# Reading a minibinder's interface with NADH-quinone oxidoreductase subunit C

The binder covers a surface made of helix and loop on NADH-quinone oxidoreductase subunit C from Chloroflexota. The helical part mixes charged and hydrophobic side chains. Beside it, a loop offers exposed backbone and nonpolar residues, and the target's C-terminal tail completes the site.

Target sequence: MTRALLGSDVADRINEAVPGAAIDSDQTDVWVRPESILDVATFLHGDGALDFSFLTSVTSIDYIEYFELVYRLLSMRNNHSVVMKSRCYGRDELSVPSVTGVWQGADFQEREIWDLMGIRFDGHPNLKRILLWEGFPGHPLRKDYLGQEGEPQRPEGIDA

Starting minibinder, 63 residues long: DPYRFISPSYEIDGKLYAAVYNIDKDRAYIFRDIDGKINLEILPLKEYIKVGEKILKEILKEI

Computed backbone of the complex, before any changes:
Amino acid sequence: MTRALLGSDVADRINEAVPGAAIDSDQTDVWVRPESILDVATFLHGDGALDFSFLTSVTSIDYIEYFELVYRLLSMRNNHSVVMKSRCYGRDELSVPSVTGVWQGADFQEREIWDLMGIRFDGHPNLKRILLWEGFPGHPLRKDYLGQEGEPQRPEGIDA
Amino acid sequence: DPYRFISPSYEIDGKLYAAVYNIDKDRAYIFRDIDGKINLEILPLKEYIKVGEKILKEILKEI
């Protein structure tokens, strides 16, 4: 069975390698500064004892005051897991580093978050909408999304 | 045919859906699965967003 590492133990390891990056932790989760996400991801992937080779998922939660990114990480070789989180304050022009350079599996998941929530991922090789068309007005899973009067018109020639 | 299946069919609110990826458009699309066949009719937008978000999350769990 996969062992969940203590978030506090992982936070200590992160701060030894990337000073100041881990800013909070509990029994299961570690919170890192948004600007440190790539450096922390690189460390978690490359460290032999942690060896987080697999990104299970990346998701975003809109808490209104901030968005919370949630990275669920797995080491298949060492059979352990951890949850890394980051709080992105503000509503406009939010960006964090992409982790596609560390885990290729982040590709479509970062595009989904951009598409539906409106958080940019700096360094993503192809950051465009994946579910909605490019002209769609705004990011419809935001809690403050007002929408358009009536349903937005889909471009002609799109089969979905 | 530019479509590639990226999911099995999922039941959501009593209806079956599947996700496909269109190589030419570089996008995912959600369609109904009716009697084992993908129905290409356009889904209402709210249904499309709700189902699409749910299916994409399920695909990622399988990785």
């Amino acid at each position: 069975m996969t062992r969940a590492l203590l978030g506090s133990d992982v936070a200590d390891r992160i701060n030894e390698a990337v000073p100041g990056a881990a800013i909070d932790s509990d029994q299961t989760d570690v919170w890192v500064r948004p600007e440190s996400i790539l450096d922390v991801a690189t460390f978690l992937h490359g460290d032999g004892a942690l060896d987080f080779s697999f990104l299970t998922s990346v998701t975003s939660i809109d808490y209104i005051e901030y968005f919370e990114l949630v990275y669920r990480l797995l080491s298949m070789r060492n059979n352990h897991s951890v949850v890394m989180k980051s709080r992105c304050y503000g509503r406009d022009e939010l960006s964090v580093p992409s982790v596609t350079g560390v885990w290729q599996g982040a590709d479509f998941q970062e595009r989904e978050i951009w598409d539906l929530m409106g958080i940019r991922f700096d360094g993503h090789p192809n950051l465009k909408r994946i579910l909605l068309w490019e002209g769609f007005p705004g990011h419809p899973l935001r809690k403050d999304y007002l929408g358009q009067e009536g349903e937005p018109q889909r471009p002609e020639g799109i089969d979905a | 045919d530019p479509y590639r299946f990226i999911s099995p069919s999922y039941e959501i609110d009593g209806k079956l859906y599947a996700a496909v990826y269109n190589i030419d458009k570089d996008r995912a699309y959600i369609f109904r699965d009716i009697d084992g066949k993908i129905n290409l009719e356009i889904l209402p937008l709210k249904e499309y967003i709700k189902v699409g978000e749910k299916i994409l999350k399920e695909i990622l769990k399988e990785i």

The binder's fourth strand lies against the target loop around I130 and L131. A binder loop then passes target R154 and leads into the binder's helix, which runs from target F136 toward E112 and Q109.

Every structure described here, and every gain, loss or lack of change, is a computational estimate rather than a measurement. Each variant makes one or two swaps in the baseline, the best binder so far, and those swaps are carried forward only if the variant improves on it.

## The binder's helix and the loop before it

P44Y changes the loop residue just ahead of the helix, where proline only grazes target R154. The variant is a far poorer predicted binder. It has no reliable placement on the target, and so slight an original contact does not explain the loss. Proline restricts the backbone, so it may help shape the entry into the helix.

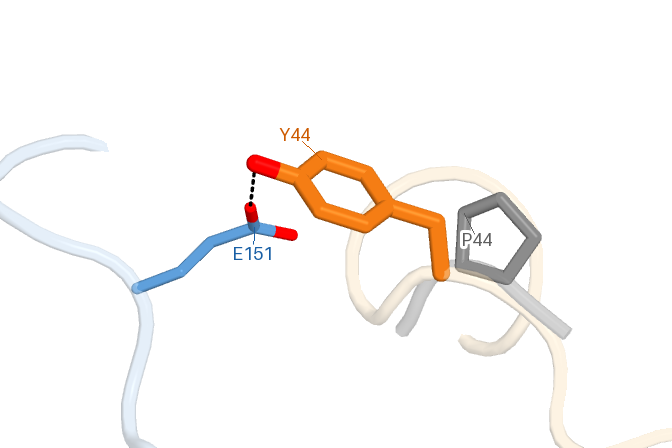
The P44Y swap near target E151, with the old side chain in gray, the new one in orange and the target's residues in blue. Here and below, any dashes link polar atoms that lie close in one sampled model; the text follows the consensus of the predictions, so the two can differ.

Y48L+L60I alters two helix positions. Binder Y48 rests against target L131 and hydrogen-bonds to its backbone, while binder L60 touches target Q109. The result is a poorer predicted binder. The new leucine still meets target L131 but has no hydroxyl for the hydrogen bond, and the isoleucine makes no lasting contact. Among other shifts, binder L43 loses its backbone hydrogen bond to target R154. The missing hydroxyl is a plausible cause, though either swap could contribute.

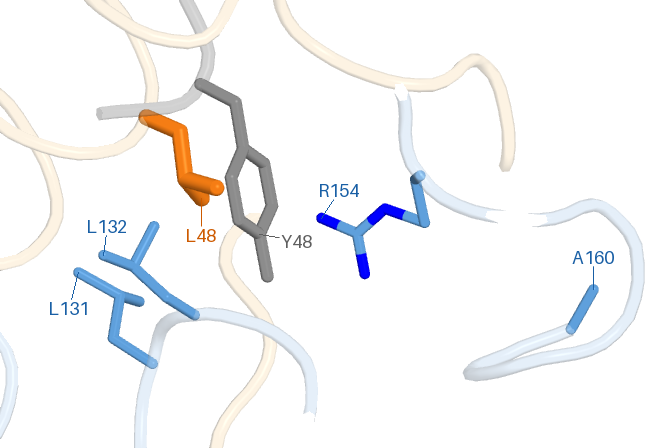
Y48L beside target L131, L132, R154 and A160.

## The fourth strand and the neighboring helix

A28L enlarges a strand residue that pairs with target I130 through a backbone-to-backbone hydrogen bond. This variant is a better predicted binder and becomes the baseline. Leucine preserves the pairing and adds side-chain contact with target I130. It probably helps by covering a hydrophobic stretch of the target loop that alanine's methyl group can hardly reach.

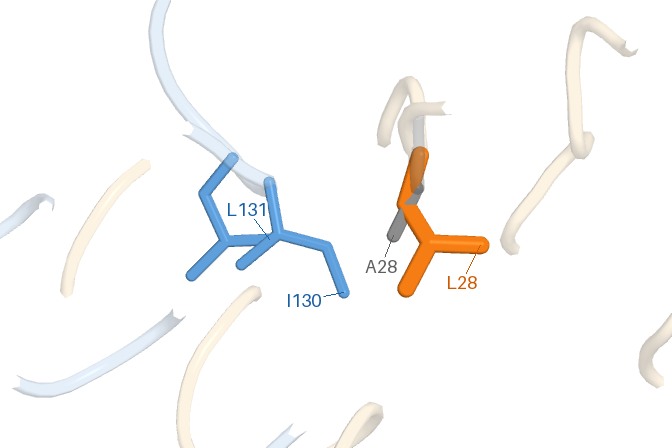
A28L next to target I130 and L131.

Y29F+I49K spans strand and helix. Binder Y29 lies against target I158 and A160 and hydrogen-bonds to their backbone, and binder I49 sits among target L116, P140 and L141. Together the swaps give a much poorer predicted binder, with no trustworthy bound arrangement. Burying lysine's charge among nonpolar residues is the likelier problem, although this pair cannot establish that.

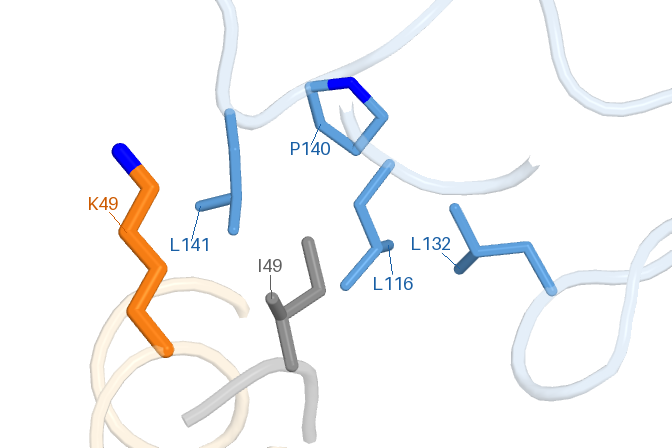
I49K, laid onto the baseline's pose, with target L116, L132, P140 and L141.

L45E puts an acid at the start of the helix. The leucine there contacts target F136, E151 and P152, and its backbone hydrogen-bonds to that same E151. This is a poorer predicted binder than the baseline. Glutamate still reaches target F136 and P152, but its negative charge now lies near target E151. Repulsion, along with a less hydrophobic side chain, probably accounts for the decline.

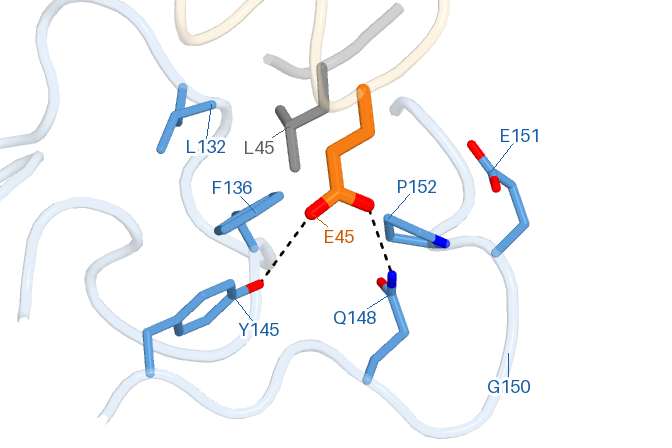
L45E and its target surroundings, including F136, E151 and P152.

R27F+Y48F places phenylalanine in both strand and helix. Binder R27 lies along target I130, L132 and W133, hydrogen-bonding to the backbone of target L131, L132 and A160. Binder Y48 touches target L131 and L132 and bonds to the backbone of the former. The variant is a far poorer predicted binder, and its position on the target is uncertain. A phenylalanine side chain cannot donate hydrogen bonds, which suggests that this exposed backbone needs polar partners. Each swap's share of the loss is unknown.

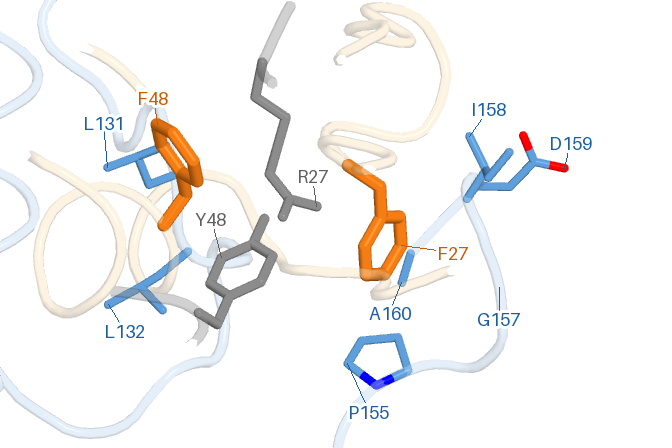
R27F+Y48F, superimposed on the baseline's pose, near target L131, L132 and tail residues including A160.

Y3D+I49K replaces a tyrosine near the binder's N-terminus, which touches target I158, and the helix isoleucine facing target L116, P140 and L141. A much poorer predicted binder results, with no dependable complex to inspect. Both variants carrying I49K have now fared badly, strengthening the suspicion that this patch rejects charge, though neither tests the lysine alone.

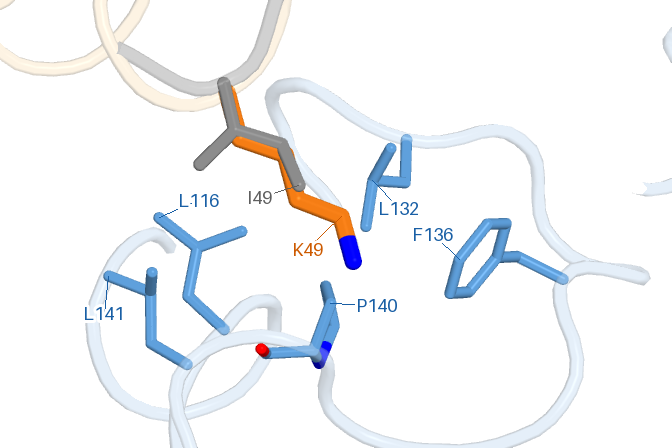
I49K, overlaid on the baseline's pose, among target L116, L132, F136, P140 and L141.

I49F offers the same patch, target L116, P140 and L141, an aromatic ring in place of isoleucine. It makes a far poorer predicted binder. No convincing binding mode emerges, so hydrophobicity alone is evidently insufficient. The space probably suits a compact, branched side chain better than a broad, rigid ring.

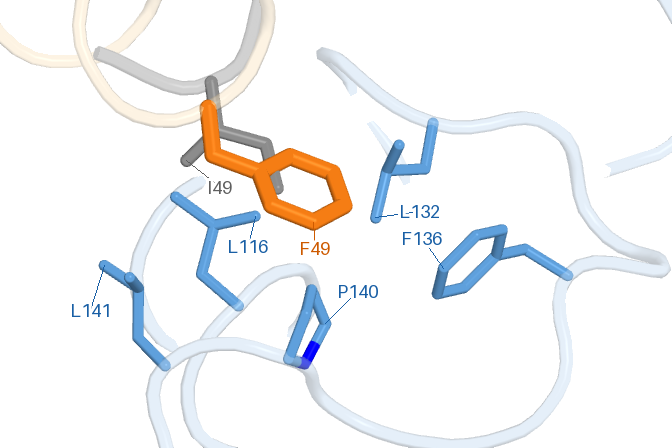
I49F with target L116, L132, F136, P140 and L141.

Farther along the helix, L56Y replaces a leucine nestled against target F108, E112 and I130. The variant is a much poorer predicted binder. Tyrosine keeps those neighbors and adds a hydrogen bond to the backbone of target F108, but the binder shifts, and its Y3 picks up target P155 and E156. The larger side chain may fit only by displacing the binder, a reminder that added contacts need not mean a better fit.

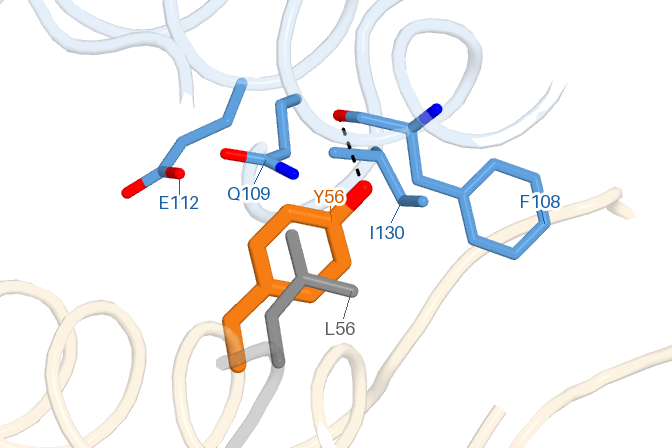
L56Y beside target F108, Q109, E112 and I130.

D26T changes a fourth-strand aspartate that forms salt bridges with target R111 and K128. It also hydrogen-bonds to target N126 and, through its backbone, to target R111. With threonine, the design is a far poorer predicted binder and cannot be placed with confidence. A neutral, branched side chain presumably cannot stand in for a carboxylate against this positively charged patch.

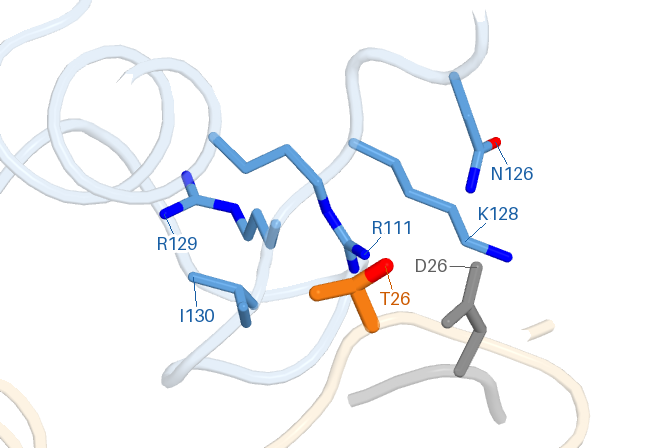
D26T, laid onto the baseline's pose, with target R111, N126, K128, R129 and I130.

## Facing the target's tail and helical surface

Y29F+I42K alters two residues facing the tail. Binder Y29 contacts target I158 and A160 and hydrogen-bonds to their backbone, while I42, in the binder's loop, leans on target R154. As a predicted binder, the variant is about level with the baseline. Phenylalanine gives up the hydrogen bonds and touches target D159, while lysine stays against target R154 and bonds to the backbone of target P155. The effects may be small or may cancel. Tolerance of Y29F here also points toward I49K as the trouble in Y29F+I49K.

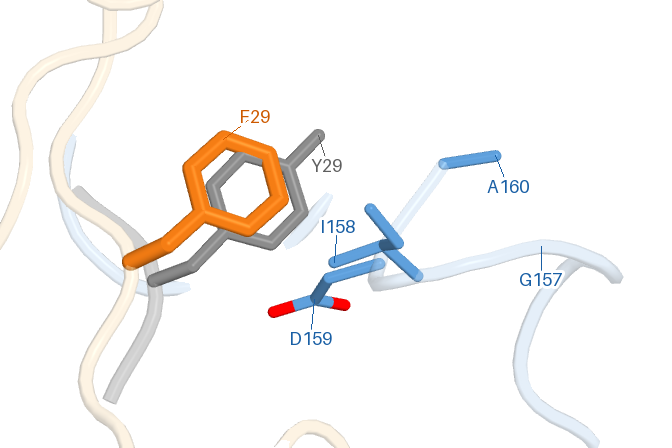
Y29F near target G157, I158, D159 and A160.

I42P+E53K changes that same loop isoleucine beside target R154, along with a helix glutamate that touches target L116 and lies close to the like-charged target E112. The pair yields a better predicted binder, and both swaps join A28L in the baseline. Proline contacts target E151 and R154. Lysine forms a salt bridge with target E112 and rests against target L116 and L141, although binder D26 loses its bridge to target K128 and binder L28 its side-chain contact with target I130. Relief of charge repulsion is an attractive explanation, but a stiffer loop could also contribute.

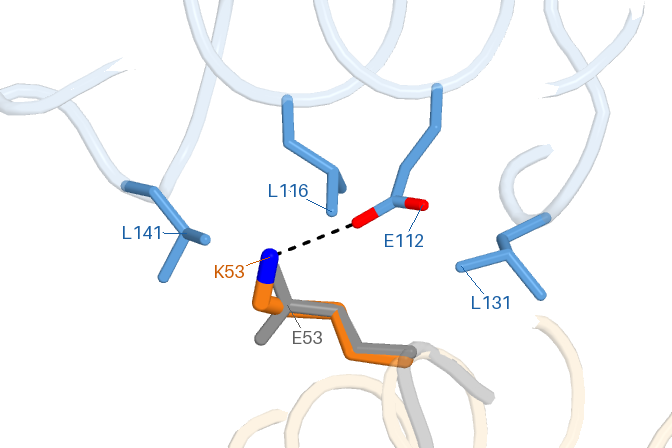
E53K with target E112, L116, L131 and L141.

Y29F now appears alone, in a baseline where the tyrosine simply rests on target P155. The variant is a comparable predicted binder and is not kept. Phenylalanine only brushes target I158, suggesting that the tyrosine's hydroxyl contributes little in this setting.

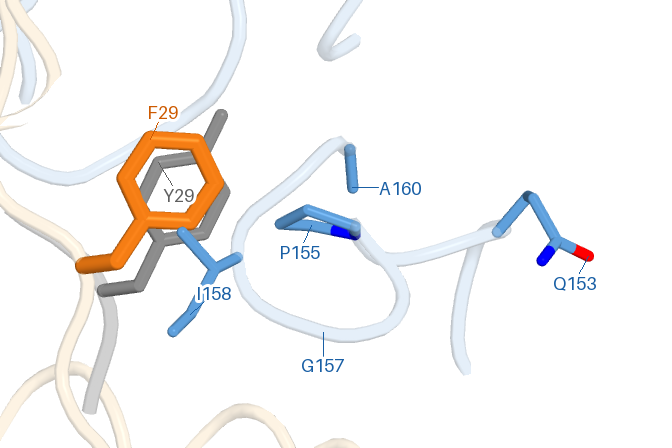
Y29F among target Q153, P155, G157, I158 and A160.

Y3D+L45P alters the binder's N-terminal loop and the start of its helix. Binder Y3 now lies against target P155, E156 and I158, bonding to the backbone of that E156, and binder L45 touches target F136. The outcome is a far poorer predicted binder. Aspartate holds no consistent contact, and proline merely skims target E149 and E151. Lost packing at either site could be responsible, as could proline's constraint on the backbone.

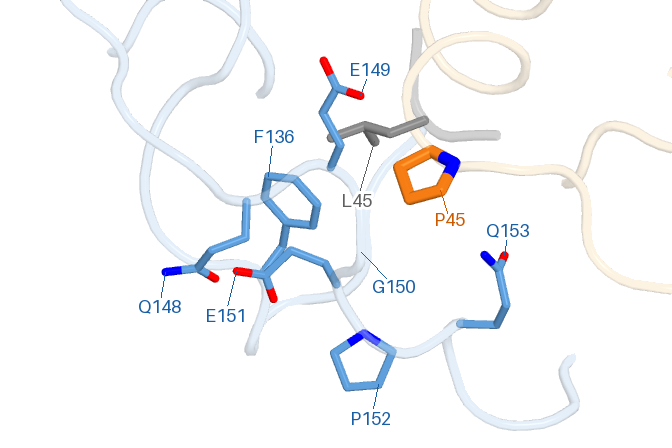
L45P beside target F136 and the stretch from Q148 to Q153.

P42A removes the loop proline that contacts target E151 and R154. The design is neither a better nor a poorer predicted binder to any clear degree. Alanine scarcely reaches target R154, while elsewhere binder R4 and V20 meet target I158 and binder Y21 meets target F108. The proline ring seems dispensable, which hints that E53K mattered more in the earlier pair.

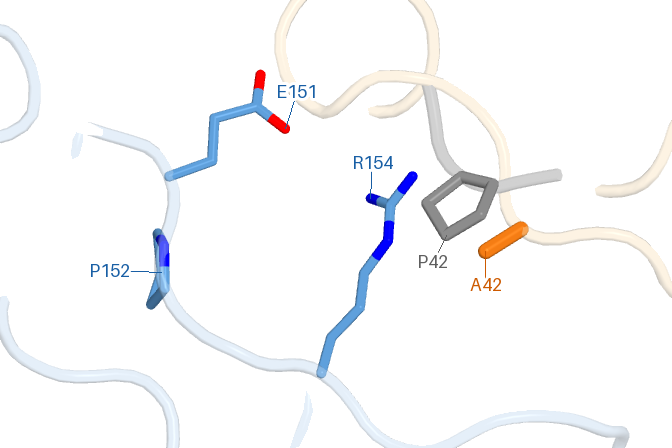
P42A near target E151, P152 and R154.

P42Q puts a longer, polar side chain in place of the same proline against target E151 and R154. It gives a roughly equivalent predicted binder, so proline stays. Glutamine touches target R154 and hydrogen-bonds to the backbone of target P152, and the position again looks permissive. Binder K53 also loses its salt bridge with target E112 at no evident cost, so avoiding repulsion there may matter more than forming the bridge.

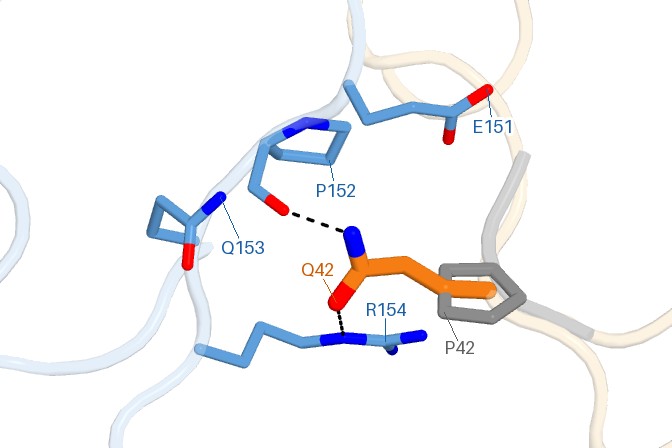
P42Q with target E151, P152, Q153 and R154.

Y29Q+L60V replaces the strand tyrosine resting on target P155 and the helix leucine touching target F108 and Q109. This variant is a better predicted binder, and both swaps enter the baseline. Glutamine hydrogen-bonds to the backbone of target G157, I158 and A160, while valine retains contact with target Q109 only. Binder N22 and R27 also gain hydrogen bonds to the tail's backbone. An amide can both donate and accept such bonds, so it plausibly suits this exposed chain, but valine's contribution cannot be separated out.

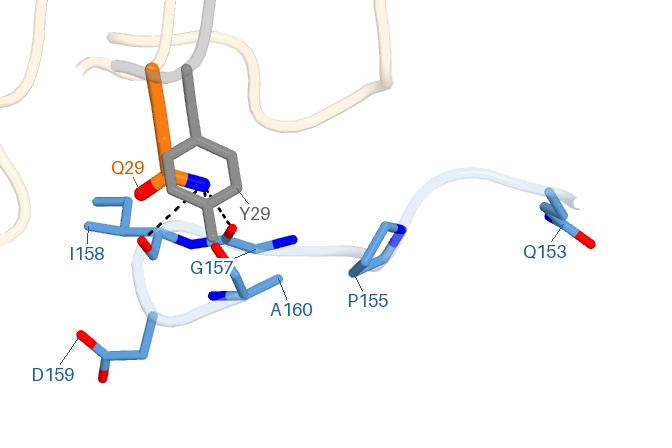
Y29Q alongside the target's tail, including G157, I158, D159 and A160.

I30V trims a strand residue that makes only glancing contact with target L131. The variant is about as good a predicted binder as the baseline, which is retained. Valine lies at the edge of contact with target L131 and R154, and several polar contacts rearrange elsewhere. This side chain is probably too peripheral for one carbon to matter.

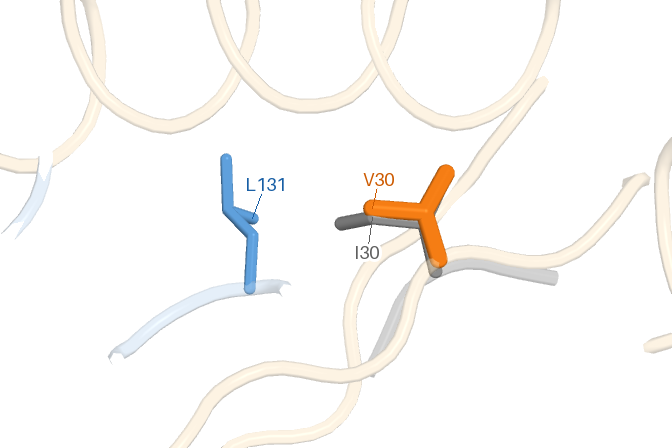
I30V next to target L131.

R4K+L43F changes the binder's first strand and the loop before its helix. Binder R4 touches target I158 and forms a salt bridge with target D159, while the backbone of binder L43 hydrogen-bonds to target R154. The result is a similar predicted binder, and neither swap is kept. Lysine finds no stable partner and phenylalanine only grazes target R154, which now bonds to the backbone of binder I30. The lost contacts may be minor, or the new bond may compensate.

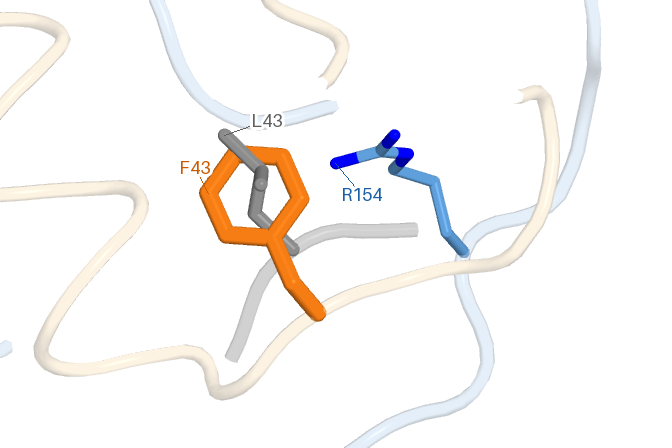
L43F beside target R154.

## The interface as a whole

The best design carries A28L+Y29Q+I42P+E53K+L60V. It is a far better predicted binder than the starting design, and its interface is modelled with confidence.

Its sequence: DPYRFISPSYEIDGKLYAAVYNIDKDRLQIFRDIDGKINLEPLPLKEYIKVGKKILKEIVKEI

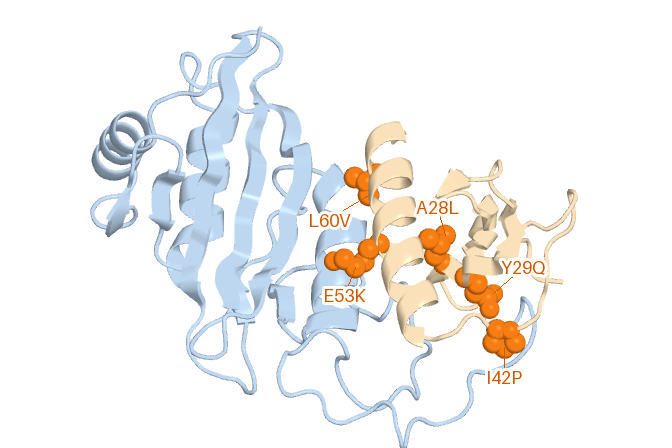
The whole complex, with the target in pale blue, the binder in pale orange and the side chains that differ from the start as orange spheres.

On the binder's fourth strand, the predictions favor aspartate at 26 against target R111 and K128, and leucine at 28, pairing with the backbone of target I130 and covering nearby nonpolar surface. They also favor side chains that can hydrogen-bond to exposed target backbone: arginine at binder position 27, glutamine at 29 and, on the helix, tyrosine at 48. The evidence for those three choices comes from paired swaps.

Along the binder's helix, the predictions favor aliphatic side chains of moderate size: leucine at 45 against target F136, isoleucine at 49 against target L116, P140 and L141, and leucine at 56 against target F108 and I130. Lysine appears preferable to glutamate at binder position 53, near target E112. Proline is worth keeping at binder position 44, whereas 4, 30, 42 and 43 tolerate the swaps tried.

The predictions argue against acids beside target E112 or E151, lysine at binder position 49, aromatic rings at 49 or 56, and loss of the carboxylate at 26.